# Side-chain replacements in a nanobody against a DUF4242 protein

A tyrosine on a loop is the only aromatic residue in this site on the DUF4242 domain-containing protein of an Actinomycetes bacterium. Nearby helices and loops mix leucines with glutamates and other polar residues. All structures and binding effects here are computed predictions, and none is an experimental finding.

Target sequence: MRRYLAIHPVAYDKEELGQLAKLQLPAGVTWRYTWCALGDGKTFCEWEAPNRQTVEDILRESGTPCEGIYEVEHYDVKSGDLD

Starting nanobody (VHH): DVQLQESGGGLVQAGGSLRLSCAASGSIDSFVVLGWWRQAPGKEREFVARILSGGSTLLADSVKGRFTISIDSAENTLALQMNRLKPEDTAVYYCFAFLSGSYWGQGTQVTVSS

Predicted complex (target, then binder):
């Protein structure tokens, strides 16, 4: 299972995210967290998925604009570990 | 199972307007995302507009200010109002609905003459 960060050129507010959270995702796919840069008109969504194409397909089919999708790791500064 | 059927396509002069409709056989309110995509000859299908179940809309940059997407729950239809049409808007327009997977209509041809 791999972690991806999707970057969106749209600032989704809490109401919009709540509606999108009702999507029924395929097995092995989890939408985990979203960071909302409301002042800059951007949203950053963290996914767990088997590959990049799975995330791309969901975003395209749901009509969600996307600037890029990057495979990422989470570095915990306090622990000094990837987690 | 849901069947989607588009209507309202046709030939229009540049600067003109068309209104597309999409009728659904099941409740249109059961979907999270409803929208429109289009496909010009020799191109990939491209996003036009979508509306979320709560009413929030998103339009492609190329159609902002010219197109409006709406739901008529009483008629169980999704609509796309297209104003100030350009030859570049010429395409087959597809209605779609999304919950766990996509449902698509058969498409309606829109042709904008210069």
């Amino acid at each position: 299972m791999r972690r991806y960060l999707a970057i969106h050129p749209v600032a989704y507010d809490k109401e919009e995210l709540g509606q999108l959270a009702k999507l029924q995702l395929p097995a092995g796919v989890t939408w985990r967290y979203t960071w909302c840069a409301l002042g800059d008109g951007k949203t950053f969504c963290e996914w767990e998925a088997p590959n990049r194409q799975t995330v791309e397909d969901i975003l395209r089919e749901s009509g969600t604009p996307c600037e890029g999708i990057y495979e990422v790791e989470h570095y915990d500064v306090k622990s000094g570990d990837l987690d | 199972d849901v069947q989607l059927q588009e209507s309202g396509g046709g030939l229009v002069q540049a600067g003109g307007s068309l209104r597309l409709s999409c009728a659904a056989s099941g409740s249109i309110d059961s979907f999270v995302v409803l929208g429109w995509w289009r496909q010009a000859p020799g191109k990939e299908r491209e996003f036009v507009a979508r509306i979320l179940s709560g009413g929030s809309t998103l339009l492609a940059d190329s159609v902002k200010g010219r197109f409006t997407i709406s739901i008529d729950s009483a008629e169980n239809t999704l609509a796309l109002q297209m104003n100030r049409l350009k030859p570049e808007d010429t395409a087959v327009y597809y209605c779609f609905a999304f919950l766990s997977g996509s449902y698509w209509g058969q498409g309606t041809q829109v042709t904008v003459s210069s």

Residues are numbered sequentially along each chain, without an antibody numbering scheme. Each variant makes one replacement in the binder and is compared with the parent sequence, the best design up to that point.

## F98L

Claim: the F98L variant is predicted to bind better than the parent sequence. Agree or disagree?

Result: Disagree; it is about equal. In the binder's CDR3, Phe98 lies against target Leu23, Glu61 and Ser62. Leucine keeps Leu23 and Ser62 but gives up Glu61, suggesting that the aromatic ring offers no special advantage.

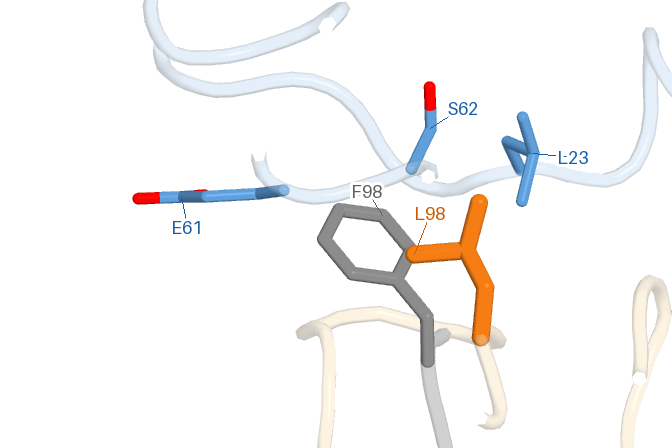
F98L beside target Leu23, Glu61 and Ser62, with the old side chain gray, the new one orange and target residues blue. The close-ups each come from a single predicted structure, whose polar contacts are dashed; the discussion ignores those that don't recur across predictions.

## S56W

Can S56W be regarded as beneficial for predicted engagement of the target?

Result: No, it is inconsequential. Ser56 in CDR2 touches and hydrogen-bonds to target Glu16. Tryptophan loses the bond but spreads across Glu15, Glu16 and Gln19, so broader contact may offset the loss.

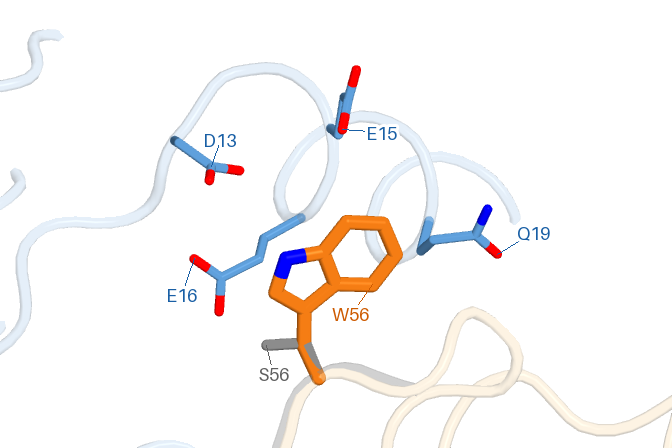
S56W with target Asp13, Glu15, Glu16 and Gln19.

## F98S

Before I order F98S, is it expected to hurt binding?

Result: No, it is predicted to help. Serine only grazes target Leu23 and Glu61, where phenylalanine made close contact. Binder Ser102 now meets Glu61, while Phe96 leaves target Ser62. A small polar residue may let CDR3 settle more comfortably beside the glutamate. F98S is carried forward.

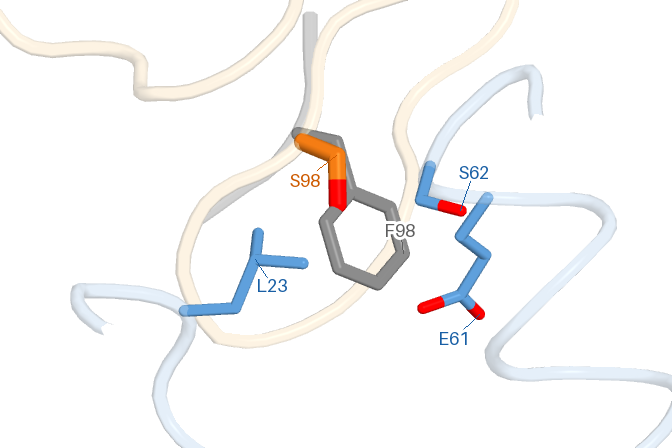
F98S with target Leu23, Glu61 and Ser62.

## S53I

What is the verdict on S53I: tighter, looser or the same predicted binding?

Result: The same. Ser53 in CDR2 hydrogen-bonds to target Gln19, which the nonpolar isoleucine merely brushes. That bond appears to be dispensable.

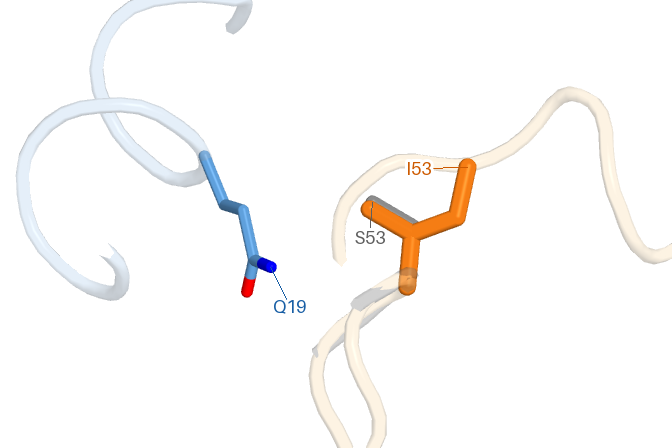
S53I with target Gln19.

## F96K

Claim: F96K improves on the parent sequence's modelled binding. Agree or disagree?

Result: Disagree; it is predicted to bind worse. Phe96 in CDR3 hardly reaches target Glu61, whereas lysine lies against it, forms a salt bridge and hydrogen-bonds to its backbone. Binder Val33 gains contact with target Leu23, but Trp37 loses target Arg60 and Ser102 loses Glu61. The charge pair may not repay those losses and the cost of stripping water from lysine.

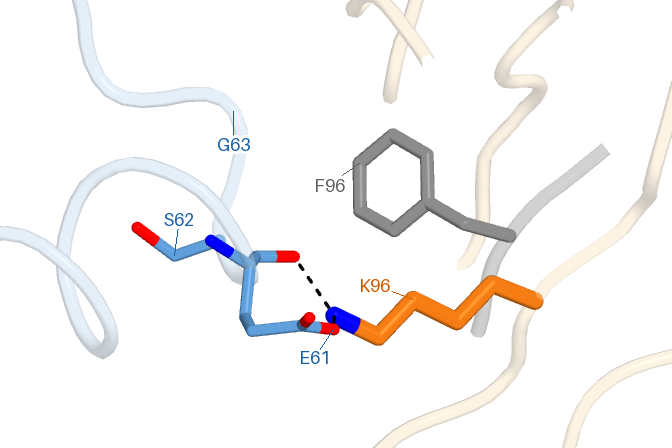
F96K with target Glu61, Ser62 and Gly63.

## R50V

Does R50V count as beneficial for computed engagement of the target?

Result: No, it is detrimental. Arg50 in CDR2 rests on target Gly63. The valine variant cannot be placed with confidence, so there are no dependable new contacts to explain the decline.

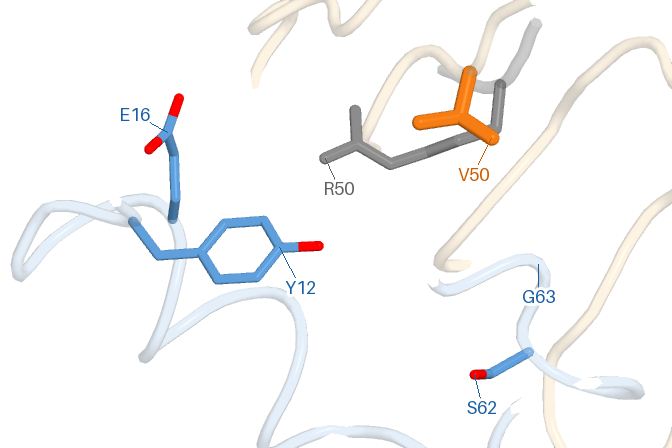
R50V with target Tyr12, Glu16, Ser62 and Gly63.

## R50Q

Before R50Q goes on the order sheet, does it hurt predicted binding?

Result: No, it helps. Where arginine simply touches target Gly63, glutamine hydrogen-bonds to the Gly63 backbone and to target Tyr12. The binder's framework also resettles, Trp37 moving from target Arg60 to Gly63 and Phe47 from Gly63 to Pro65. Binder Phe96 regains target Ser62 as Val33 loses it.

The amide plausibly has the right reach and polarity to link these target loops, which valine's side chain cannot do. R50Q joins F98S in the parent sequence.

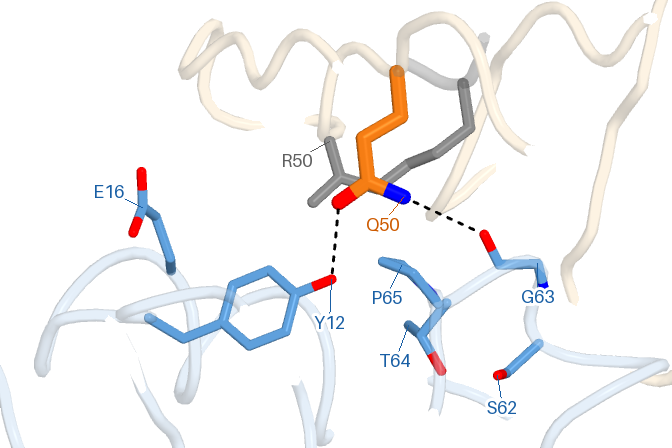
R50Q with target Tyr12, Glu16 and Ser62 through Pro65.

## S100M

Is binding with S100M computed to be tighter, looser or the same?

Result: The same. Serine and methionine at this CDR3 position both rest against target Gln24. The longer side chain finds no additional partner.

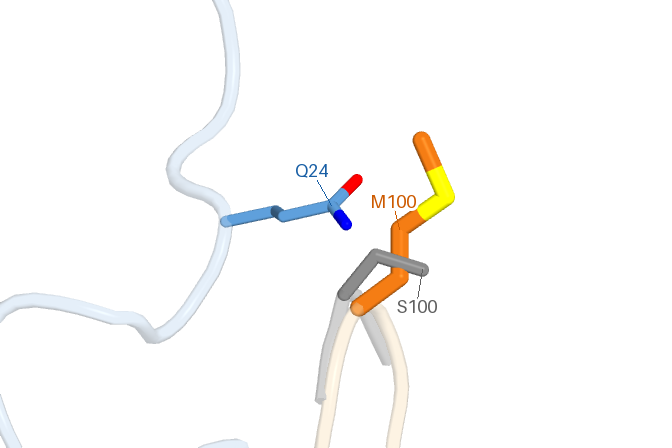
S100M with target Gln24.

## L99N

Claim: the L99N variant is a better predicted binder than the parent sequence. Agree or disagree?

Result: Disagree; they are about level. The backbone of Leu99 in CDR3 hydrogen-bonds to the backbone of target Gln24. Asparagine loses this bond and only skims Leu23 and Gln24, while binder Ser98 loses contact with target Ser62. These contacts seem to contribute little.

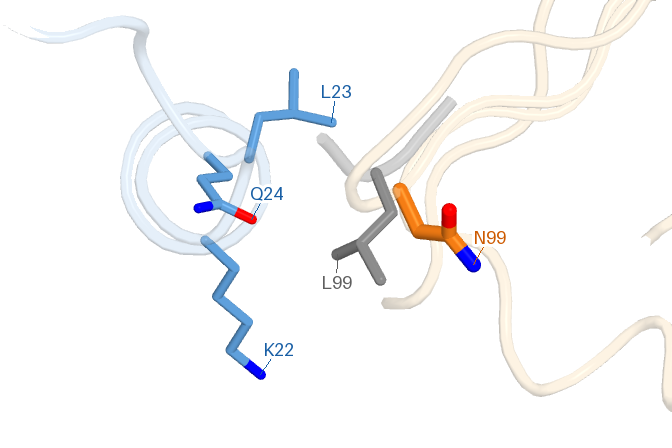
L99N with target Lys22, Leu23 and Gln24.

## S98M

Can S98M be considered beneficial for modelled engagement of the target?

Result: No, it is detrimental. In the current parent sequence, Ser98 hydrogen-bonds to the backbone of target Glu61 and touches Ser62. Methionine reaches Leu20 and Leu23 instead, and the binder shifts. Its Val32 moves from target Lys22 and Leu23 to Glu16 and Gln19, while Gln50 gains target Pro65 but loses its bond to Tyr12.

Like phenylalanine and leucine, methionine is probably too bulky and nonpolar for a position that suits serine.

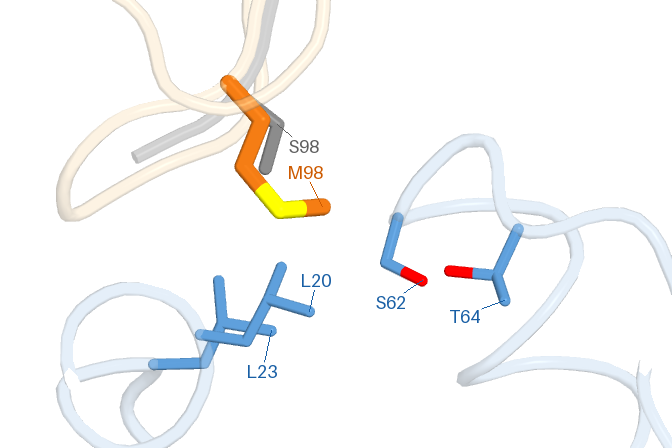
S98M with target Leu20, Leu23, Ser62 and Thr64, the old binder laid onto the new pose.

## S53D

Before I order S53D, should I expect binding to suffer?

Result: No, it is predicted to be essentially neutral. Aspartate trades serine's hydrogen bond to target Gln19 for a salt bridge to Lys22, and binder Leu52 picks up contact with Gln19. Together with S53I, this suggests a tolerant position.

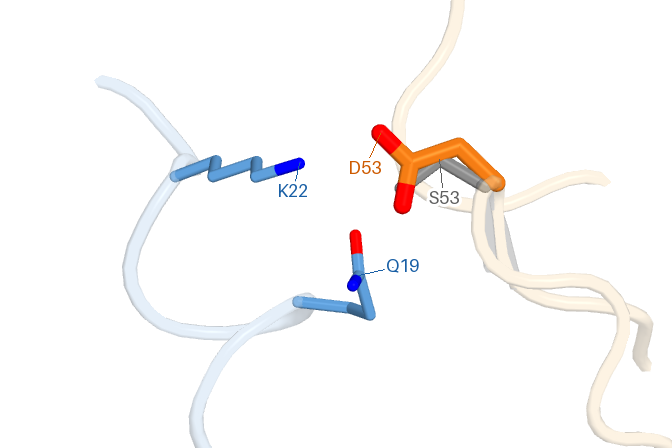
S53D with target Gln19 and Lys22.

## L52A

What is the verdict on L52A: tighter, looser or unchanged predicted binding?

Result: Far looser. Leu52 in CDR2 sits against target Glu16 and Leu20, while alanine scarcely reaches Glu16. The pose changes: binder Val32 slides from target Lys22 and Leu23 to Glu16 and Gln19, Trp37 meets target Pro65, and Gln50 loses its bond to Tyr12. Leucine's nonpolar bulk probably holds the binder in register on the helix.

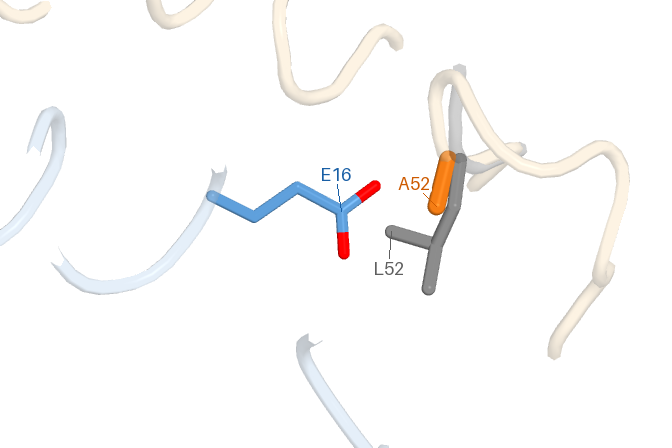
L52A with target Glu16, the old binder laid onto the new pose.

## L52G

Claim: L52G is predicted to bind better than the parent sequence. Agree or disagree?

Result: Disagree; it is far worse. Glycine also abandons target Leu20 and only brushes Glu16, with the same changes at binder Val32, Trp37 and Gln50. Since alanine fails similarly, the missing side chain is a likelier cause than glycine's flexibility.

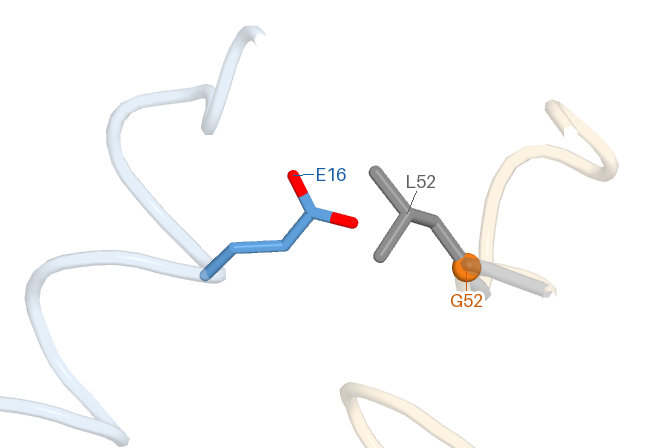
L52G with target Glu16, the old binder laid onto the new pose.

## V33L

Is V33L beneficial for predicted engagement of the target?

Result: No, it is strongly detrimental. Val33 in CDR1 lightly touches target Leu20, Leu23 and Ser62, and leucine is just as loosely engaged with Leu20, Ser62, Gly63 and Thr64. Binder Val32 gains target Gln19, and Leu52 gains Tyr12.

In CDR3, however, Ser98 loses its bond to the target Glu61 backbone and its contact with Ser62. Binder Ser102 stops bonding to Glu61 through its own backbone and bonds to the glutamate's backbone instead. The larger residue may crowd CDR3 out of its preferred arrangement.

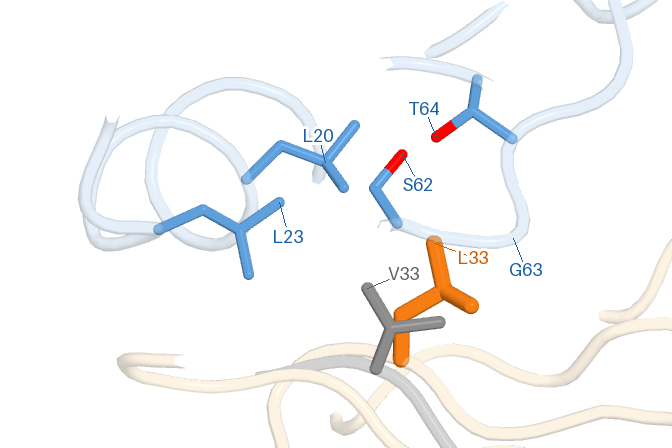
V33L with target Leu20, Leu23, Ser62, Gly63 and Thr64.

## S56K

Before S56K goes on the order sheet, is it predicted to hurt binding?

Result: Yes, binding suffers. Lysine stays in contact with target Glu16, exchanges serine's hydrogen bond for a salt bridge, and bonds to the Ala11 backbone. These favorable-looking contacts do not explain the decline. Size alone is an unlikely cause, since tryptophan is tolerated here in an earlier parent sequence.

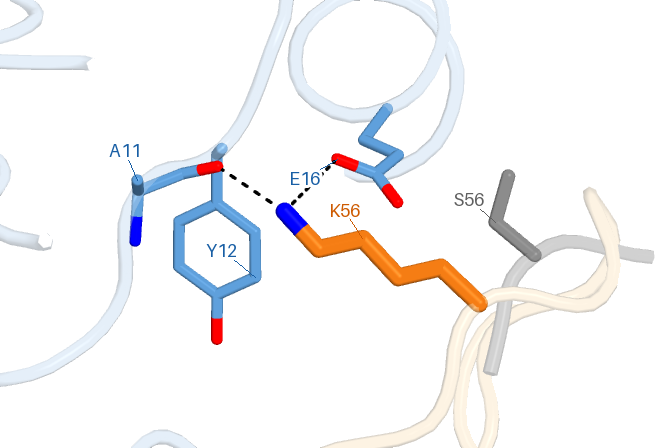
S56K with target Ala11, Tyr12 and Glu16.

## L99M

Does L99M give tighter, looser or the same computed binding?

Result: The same. Methionine retains leucine's backbone hydrogen bond to target Gln24. As with asparagine, the identity of this CDR3 side chain seems to matter little.

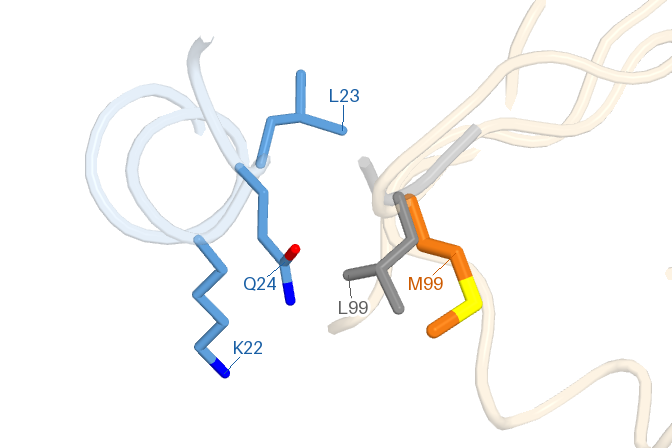
L99M with target Lys22, Leu23 and Gln24.

## L58E

Claim: the L58E variant is a better modelled binder than the parent sequence. Agree or disagree?

Result: Agree, it is predicted to bind better. Leu58 in CDR2 lies against target Val10 and Tyr12. Glutamate keeps both and adds Glu16, despite bringing like charges close together. Binder Trp37 gains target Pro65, while Ser56 loses its hydrogen bond to Glu16. The added contact may help, but the contacts do not clearly explain why the acidic pairing is tolerated. L58E is kept.

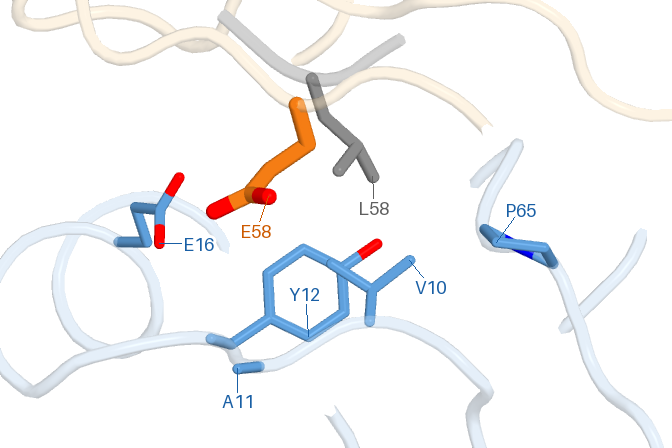
L58E with target Val10, Ala11, Tyr12, Glu16 and Pro65.

## The resulting design

The best design overall is F98S+R50Q+L58E. It is predicted to bind far better than the starting nanobody, with moderate confidence in the modelled interface.

Final sequence: DVQLQESGGGLVQAGGSLRLSCAASGSIDSFVVLGWWRQAPGKEREFVAQILSGGSTELADSVKGRFTISIDSAENTLALQMNRLKPEDTAVYYCFASLSGSYWGQGTQVTVSS

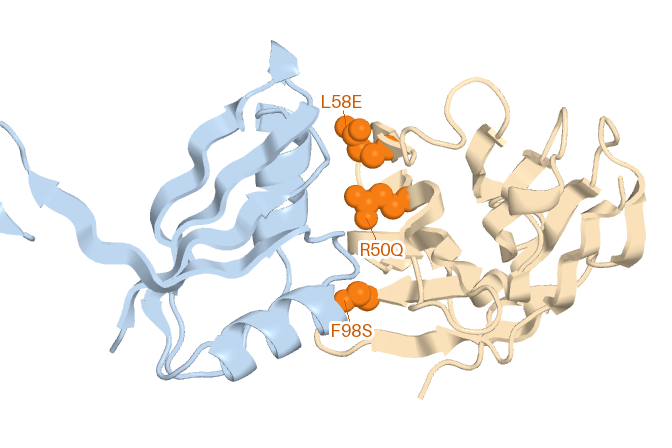
The whole final complex, with the target pale blue, the binder pale orange and side chains that differ from the start as orange spheres.

## What this target wants from a binder

The predictions favor a substantial nonpolar side chain at binder position 52, with leucine resting on target Glu16 and Leu20. They favor glutamine at 50, linking target Tyr12 to the Gly63 backbone, and a small polar serine at 98, which joins binder Ser102 in bonding to target Glu61. Compact valine suits position 33, and glutamate outperforms leucine at 58 for less certain reasons.

Around these, binder Trp37, Phe47 and Phe96 cover the target from Ser62 to Pro65, although the framework pair is untested. Positions 53, 99 and 100 tolerate the replacements tried, and 56 accepts serine or tryptophan.

The predictions argue against trimming Leu52, enlarging Val33, placing bulky nonpolar residues at 98 or putting valine at 50. They also discourage choosing by charge alone: lysines at 56 and 96 form salt bridges with target glutamates, yet both weaken predicted binding.